The site on Simkania TsaB, the dimerization subunit of the tRNA threonylcarbamoyltransferase complex, posed a problem of mixed chemistry. Its largely helical surface set leucines, isoleucines and phenylalanines among threonines and charged side chains, so a binder had to cover nonpolar ground while accommodating the polar groups beside it.

The target sequence was: MIETSGDKNFVLLSNGNELTQEALPTREQRDYLLTAIDRLLENSELELSDLDFIAVGNGPGSFTGTRIGVLTAKTLSFAKKLPLIPFCSFLAYMPLEKAPFLLLVDAKSHGYYLYDGEKVQLQKKDSTEIPTNIPLYSPHPTLLHVETKKADLNLPFLLNHLEQAFAAGEVSFHDTVKVSYLVYQ

The starting design, a 67-residue minibinder, was: SDESLSFDDAGEKFYEEMGKVSDEELFNYLYKILKEEAGEEFSDEEIEEKAKEFLEYMKKLYKFINN

This is the structural model for those sequences.
Amino acid sequence: MIETSGDKNFVLLSNGNELTQEALPTREQRDYLLTAIDRLLENSELELSDLDFIAVGNGPGSFTGTRIGVLTAKTLSFAKKLPLIPFCSFLAYMPLEKAPFLLLVDAKSHGYYLYDGEKVQLQKKDSTEIPTNIPLYSPHPTLLHVETKKADLNLPFLLNHLEQAFAAGEVSFHDTVKVSYLVYQ
Amino acid sequence: SDESLSFDDAGEKFYEEMGKVSDEELFNYLYKILKEEAGEEFSDEEIEEKAKEFLEYMKKLYKFINN
């Protein structure tokens, strides 16, 4: 699994029983991504061809970071004939609460990204249509004008989602995965 | 599509074309795509820098895959 769209970038390897991960620097993730993949595979005594699938965050997020992640995943998928599972990068920050919620992410001059766990919407900052009757979360509360709770990485949720998608045969291949272009960063 | 391929296709195209076309041809392809996708967000100089960085990364990725 590759997520390079945001401020918290990482690579994960799961073998069904164990999860291993490497955090990537916020900058220069392109310099460390392949090394991290190689190290995770070596430590688990696996090769790329041993993988069942590759999962990748397809944004929204950083222009360069998202593209590095998707480019890497699609090229590996093509070269090694591995299924792909794309995921919305905001899925990594699902709140622990199961009640209705809204995840807010700063989209700079474009406004806010709003994520309800299924769909991403873009809303202009001068809009007053942000609900106040449900919990509001953000990965970066200090970057927003709207008061929100901190959303931390929820890797157990993300991994369970990916495993369910794979078990259901909800996979793509290299030619169908696309970067989300809702907002440039 | 027309003449415009998105960045989404670049990895597969690059993997197939490595060693068959010049680095200059691959750079021009990357520059054109990035300019079209982000020309309003970044200067021409920034787009040029990004295209060089992606080209260098794609070369590393090719080596990584082929050992």
């Amino acid at each position: 699994m590759i997520e390079t769209s945001g401020d918290k970038n990482f690579v994960l390897l799961s073998n069904g029983n164990e999860l291993t991960q490497e955090a990537l620097p916020t900058r220069e993730q392109r310099d460390y991504l392949l090394t991290a993949i190689d190290r995770l595979l070596e430590n688990s005594e696996l090769e790329l061809s041993d993988l069942d699938f590759i999962a990748v965050g397809n944004g929204p997020g950083s222009f360069t970071g998202t593209r590095i992640g998707v480019l890497t995943a699609k090229t590996l998928s093509f070269a090694k004939k591995l299924p792909l599972i794309p995921f919305c990068s905001f899925l990594a920050y699902m709140p622990l609460e199961k009640a209705p919620f809204l995840l807010l992410v700063d989209a700079k001059s474009h406004g806010y990204y709003l994520y309800d766990g299924e769909k991403v919407q873009l809303q202009k900052k001068d809009s007053t249509e942000i609900p106040t009757n449900i919990p509001l979360y953000s990965p970066h509360p200090t970057l927003l004008h709207v008061e929100t709770k901190k959303a931390d990485l929820n890797l157990p949720f993300l991994l369970n989602h990916l495993e369910q998608a794979f078990a259901a045969g909800e996979v793509s291949f290299h030619d169908t995965v696309k970067v989300s272009y809702l907002v440039y960063q | 599509s027309d003449e415009s391929l998105s960045f989404d296709d670049a990895g597969e195209k690059f993997y197939e074309e490595m060693g068959k076309v010049s680095d200059e041809e691959l750079f021009n392809y990357l520059y054109k795509i990035l300019k079209e996708e982000a020309g309003e967000e970044f200067s021409d100089e920034e787009i040029e820098e990004k295209a060089k960085e992606f080209l260098e990364y794609m070369k590393k990725l090719y080596k990584f895959i082929n050992n």

All structures and binding effects described here were computed, and however reasonable they look, none was measured.

The binder's first helix lay along target residues from R67 to A79 and reached the loop bearing H174 and K178. Its second helix met target F63 and R67, and its third ran from target R30 and T64 toward L48 and L76. Each candidate was compared with the parent, the best design at that point.

The first candidate combined L to W at position 34, K to G at position 50 and L to F at position 61, and it was predicted to be severely damaging. In the parent, binder L34 and K50 had both touched target F63, K50 had hydrogen-bonded to target T64, and binder L61 had rested against target L34, T72 and T75. The candidate could not be placed reliably on the target, so crowding by the larger rings and helix destabilization by glycine remained conjectures.

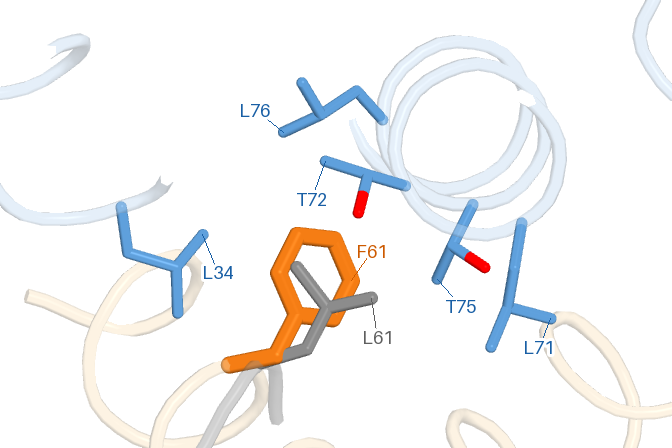
L to F at position 61 is shown near target L34, T72 and T75, with the old side chain gray, the new one orange and target residues blue. Dashes in these pictures mark polar contacts in a single prediction; the text follows the consensus of the predictions, so the two can differ.

With E to R at position 12, L to S at position 61 and F to V at position 64, predicted affinity fell sharply. Binder E12 had hydrogen-bonded to target H174, while binder L61 and F64 had covered a nonpolar patch around target L34, with F64 extending to I37, L48 and L76. Shrinking both plausibly left that patch poorly filled, although no dependable bound structure emerged to confirm it.

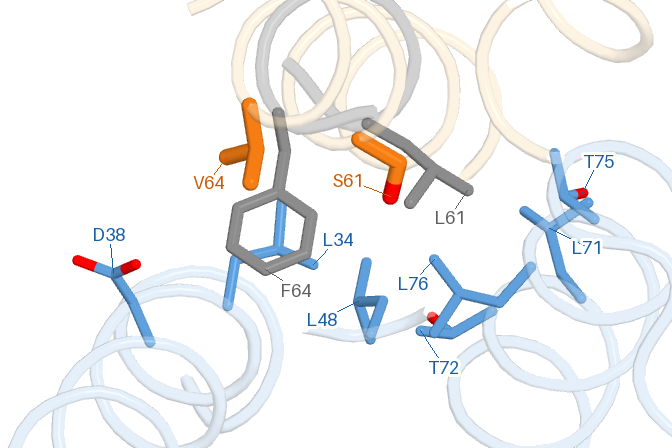
F to V at position 64 and L to S at position 61, laid onto the parent's pose, appear with target L34, L48, T75 and L76.

A candidate carrying F to W at position 7, E to M at position 12 and Y to Q at position 57 was expected to be a much weaker binder. Binder F7 had leaned on target R67 and L71, and binder Y57 had spanned target R30, L34, I68 and L71 while hydrogen-bonding to T72. The binding mode became uncertain, and the loss could not be assigned to any one mutation.

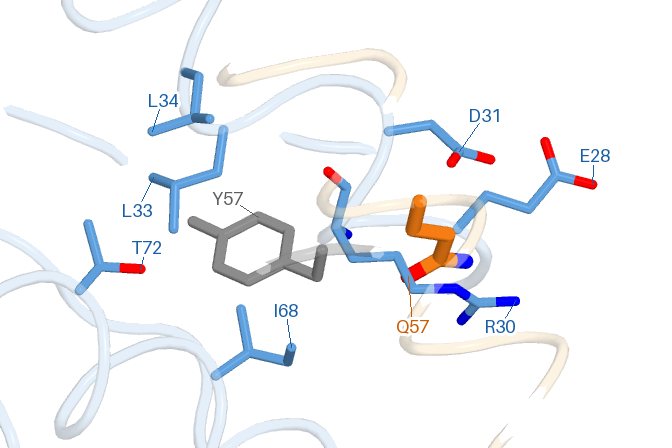
Y to Q at position 57, laid onto the parent's pose, appears with target R30, L34, I68 and T72.

Together, Y to W at position 15, F to T at position 54 and F to R at position 64 were predicted to be strongly deleterious. Binder Y15 had covered target T75, F78 and A79, and binder F54 had lain across target T64, R67 and I68. Removing that ring and putting a charge into the largely nonpolar surroundings of binder F64 were both likely costs, but again the modelled complex was too uncertain to interpret.

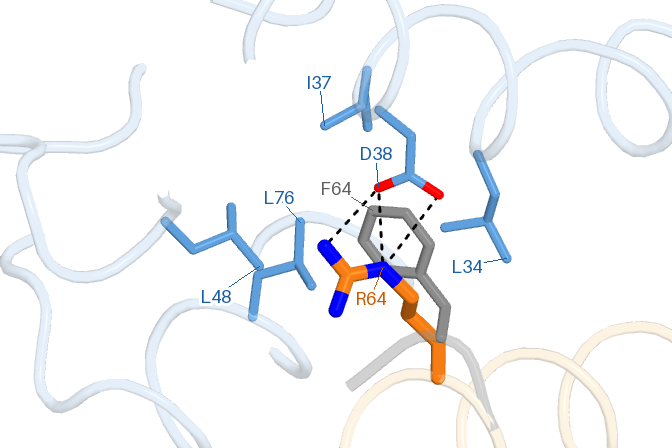
F to R at position 64 is drawn among target L34, I37, D38, L48 and L76.

The pairing of D to L at position 8 and E to V at position 12 was predicted to be advantageous. Binder D8 had made backbone-mediated hydrogen bonds with target K74 and V179, whereas leucine nestled against target V70, L71, K74 and K178. Valine gave up the hydrogen bond to target H174 but touched both K74 and F78. Lysine has a long hydrocarbon stem, and covering such stems and their nonpolar neighbors apparently outweighed the lost bonds. Both mutations entered the parent, their separate shares unknown.

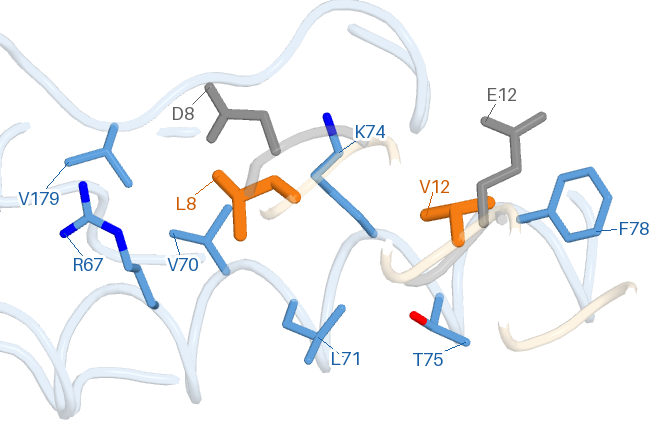
D to L at position 8 and E to V at position 12 are shown with target V70, L71, K74 and F78.

For F to V at position 7, predicted affinity rose. Valine kept the contact with target R67 and relinquished L71. Meanwhile binder F54 picked up target L71, binder L8 traded L71 for R67, and binder V12 gained a backbone hydrogen bond with target T75. The smaller side chain may have let the neighboring residues settle more favorably, and it was carried forward.

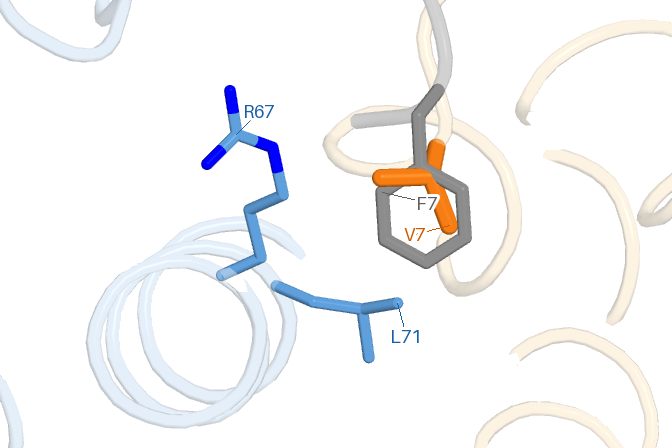
F to V at position 7 is shown beside target R67 and L71.

The mutation E to F at position 53 was predicted to be neutral. The glutamate's salt bridge with target R30 gave way to ring contacts with R30 and I68, while binder Y57 lost touch with target R30 and T72. These gains and losses seemed to cancel, and the parent was retained.

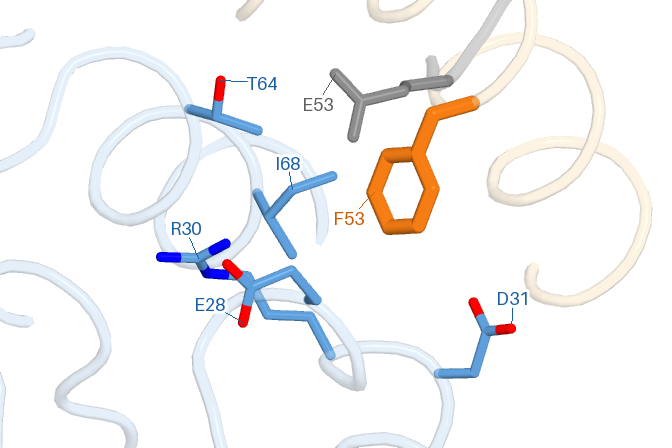
E to F at position 53 is drawn near target R30, T64 and I68.

Predicted affinity was lower with G to Y at position 11. Glycine had only grazed target L71 and T75, whereas tyrosine reached L71, K74, T75 and F78 and hydrogen-bonded to H174. However, the salt bridge from binder D9 to target K74 disappeared, as did the links from binder V12 to K74 and T75. The ring probably won its contacts by displacing its neighbors, so glycine stayed.

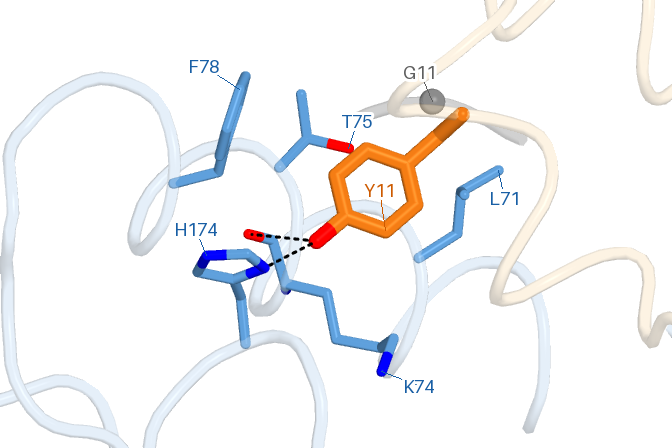
G to Y at position 11 is shown with target L71, K74, T75, F78 and H174.

The mutation Y to F at position 57 was predicted to be tolerated, with no clear change. The ring kept its place against target R30, L34, I68, L71 and T72 and added L33, but lacked the hydroxyl that had bonded to T72. That bond evidently offered little net benefit, and the parent was unchanged.

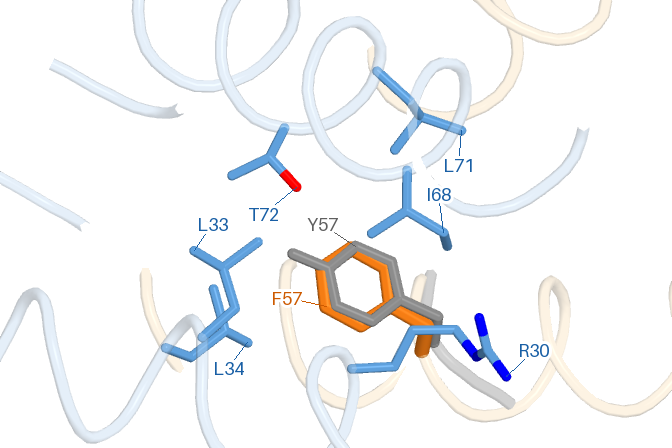
Y to F at position 57 is drawn among target R30, L33, L34, I68, L71 and T72.

With Y to I at position 57, predicted affinity again held about level. Of the tyrosine's partners, isoleucine kept only target L34, and binder E53 lost its salt bridge to target R30. New contacts from binder E53 to target I68 and from binder L61 to target L76 may have compensated, though they hardly explained why so large a retreat cost so little. Tyrosine was kept.

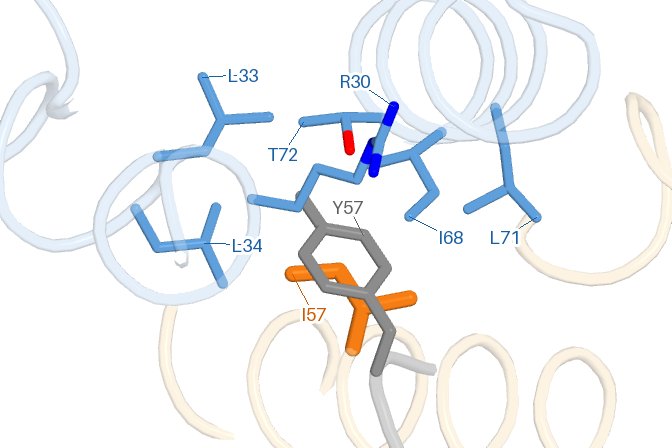
Y to I at position 57 is drawn among target R30, L33, L34, I68, L71 and T72.

Combining V to N at position 7, F to D at position 54 and F to W at position 64 was predicted to be highly damaging. Asparagine scarcely reached target R67, and aspartate replaced the ring's contacts around target I68 and L71 with salt bridges to R30 and R67. Tryptophan preserved the contacts at position 64 and added a hydrogen bond to target D38. Lost nonpolar coverage looked the likelier cause, but the mutations were not separated.

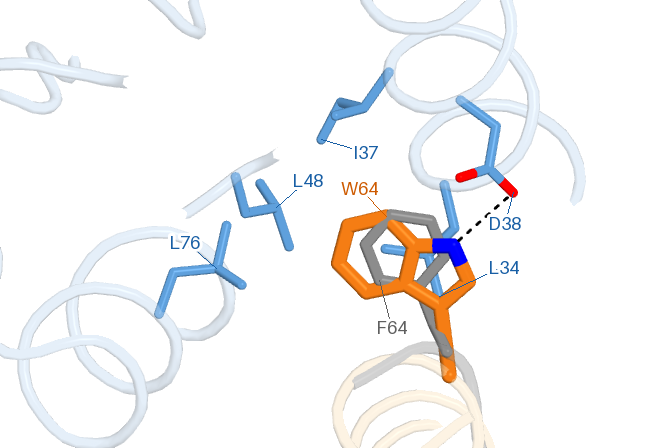
F to W at position 64 is shown with target L34, I37, D38, L48 and L76.

A candidate with L to I at position 61 was expected to be a weaker binder. Isoleucine still met target L34 and T75 but exchanged T72 for L71. Binder Y57 also slipped away from target T72, and binder V12 lost its bond with target T75. Since the two isomers are similarly hydrophobic, shape was the probable issue, and leucine remained.

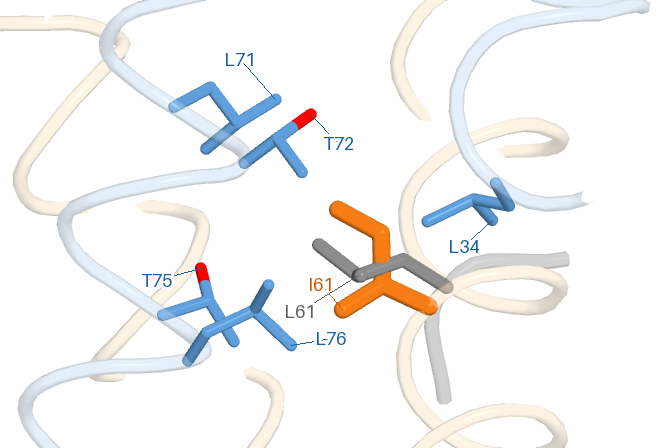
L to I at position 61 is drawn near target L34, L71, T72 and T75.

Predicted affinity fell steeply with D to L at position 9 and A to M at position 38. Leucine could not replace the salt bridge to target K74 and made little contact there, while methionine touched target F63 just as alanine had. Binder V7 lost target R67, and binder V12 lost K74 and T75. Either the missing charge or the added bulk could have unsettled the first helix.

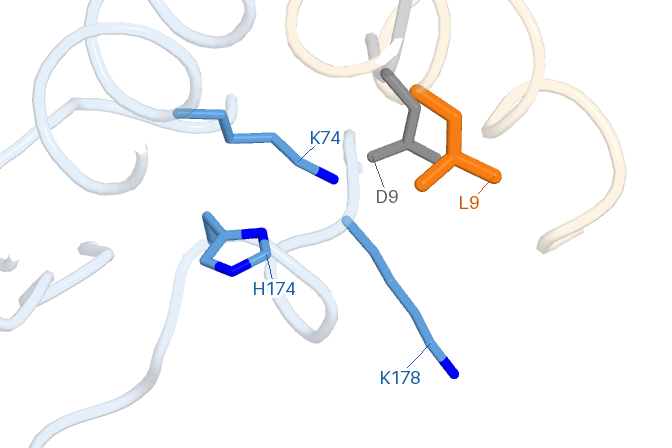
D to L at position 9 is shown with target K74, H174 and K178.

The mutation V to L at position 7 was predicted to be deleterious. Both side chains touched target R67, but with leucine the contacts from binder V12 to target T75 and from binder F54 to target L71 were lost. Both had appeared when valine replaced phenylalanine, suggesting that a compact side chain branching close to the backbone suited this spot. Valine stayed.

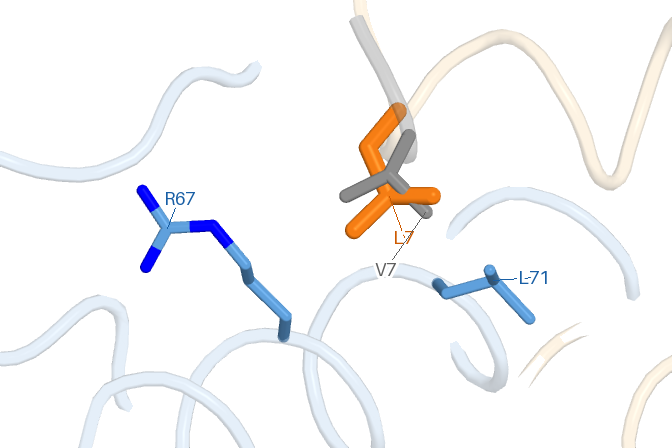
V to L at position 7 is shown beside target R67 and L71.

For Y to Q at position 15, E to W at position 37 and K to S at position 50, predicted affinity was far lower. Glutamine kept target F78 but swapped A79 for T75. Tryptophan lay against target F63 and R67 at the price of the salt bridge to R67, and serine abandoned F63 and the hydrogen bond to T64. The new ring apparently could not offset these combined losses.

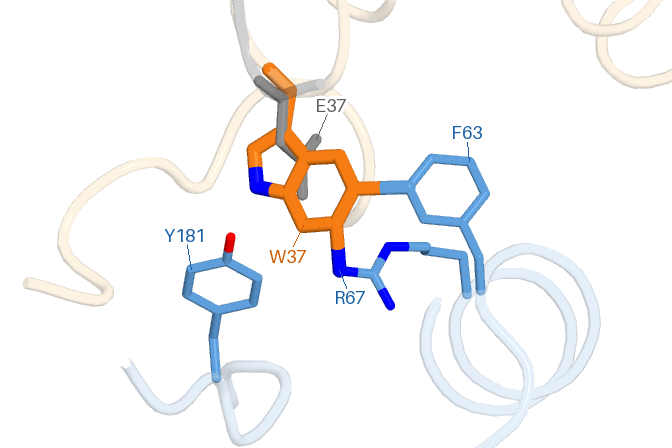
E to W at position 37 is drawn with target F63, R67 and Y181.

The set of E to Q at position 37, A to V at position 38 and F to I at position 64 was expected to give a much weaker binder. Glutamine forfeited the salt bridge to target R67, and valine merely maintained the contact with target F63. Isoleucine reached only target L34, leaving I37, D38, L48 and L76 behind. Lost charge pairing and shorter reach were both credible causes.

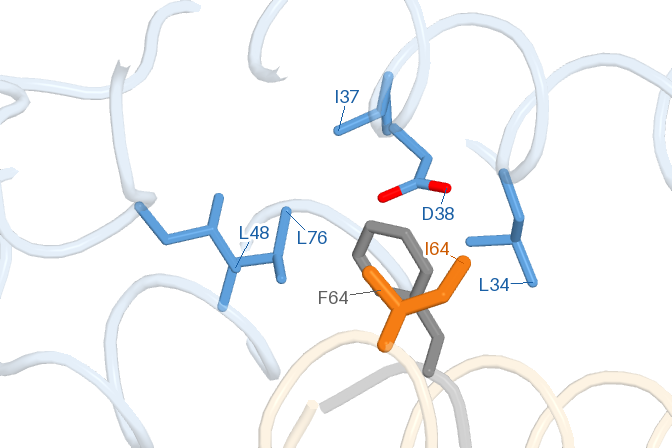
F to I at position 64 is drawn among target L34, I37, D38, L48 and L76.

With F to E at position 54, predicted affinity fell. Glutamate formed a salt bridge with target R67 but no longer covered T64, I68 and L71. This single mutation, like the earlier candidate containing aspartate here, suggested that pairing with a nearby arginine did not repay the loss of nonpolar burial. Phenylalanine was retained.

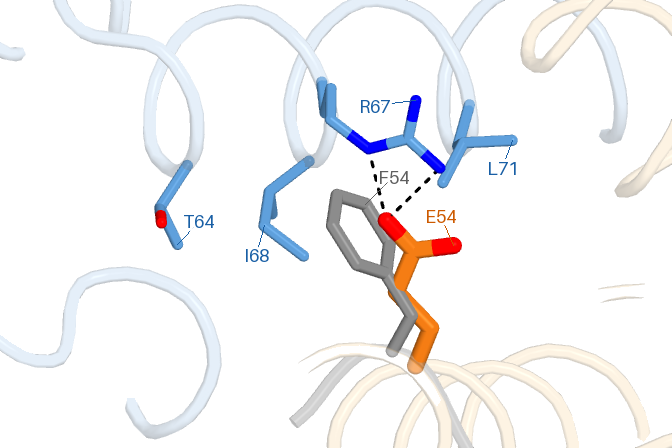
F to E at position 54 is shown with target T64, R67, I68 and L71.

The combination of V to I at position 7, E to Q at position 53 and M to I at position 58 was predicted to be beneficial. Binder I7 still touched target R67 and binder I58 still touched target L71, while Q53 stayed against target R30 without the salt bridge. A subtly better fit was possible, but the contacts did not explain the gain or single out a mutation. All three were adopted.

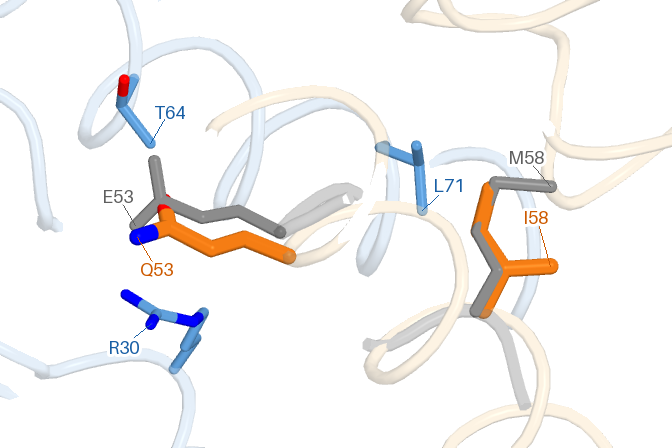
E to Q at position 53 and M to I at position 58 are shown with target R30, T64 and L71.

That candidate was the best overall, carrying I7, L8, V12, Q53 and I58 as its differences from the start. Its interface was modelled with confidence, and it was expected to be a much stronger binder than the starting design.

Its sequence was: SDESLSILDAGVKFYEEMGKVSDEELFNYLYKILKEEAGEEFSDEEIEEKAKQFLEYIKKLYKFINN

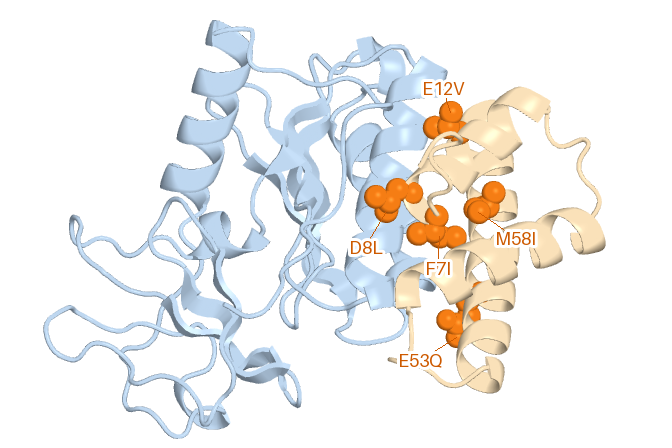
The whole final complex is shown with the target pale blue, the binder pale orange and the side chains that differ from the start as orange spheres.

The predictions favored a continuous nonpolar face along the binder's third helix, with F54 over target I68 and L71, leucine rather than isoleucine at position 61, and a large aromatic at position 64 reaching target L48 and L76, although that position was never varied alone. On the first helix they favored valine or isoleucine at position 7, glycine over tyrosine at 11, and the nonpolar pair L8 and V12 against target V70, K74 and F78. Binder positions 53 and 57 were more permissive, and neither the salt bridge to target R30 nor the hydrogen bond to target T72 appeared essential.

The predictions also leaned toward keeping binder D9 and E37 paired with target K74 and R67, and binder K50 against target F63 and T64, though that evidence came from combined mutations. They argued against an acid at position 54, against phenylalanine or leucine at position 7, and against added bulk that gained contacts by disturbing its neighbors.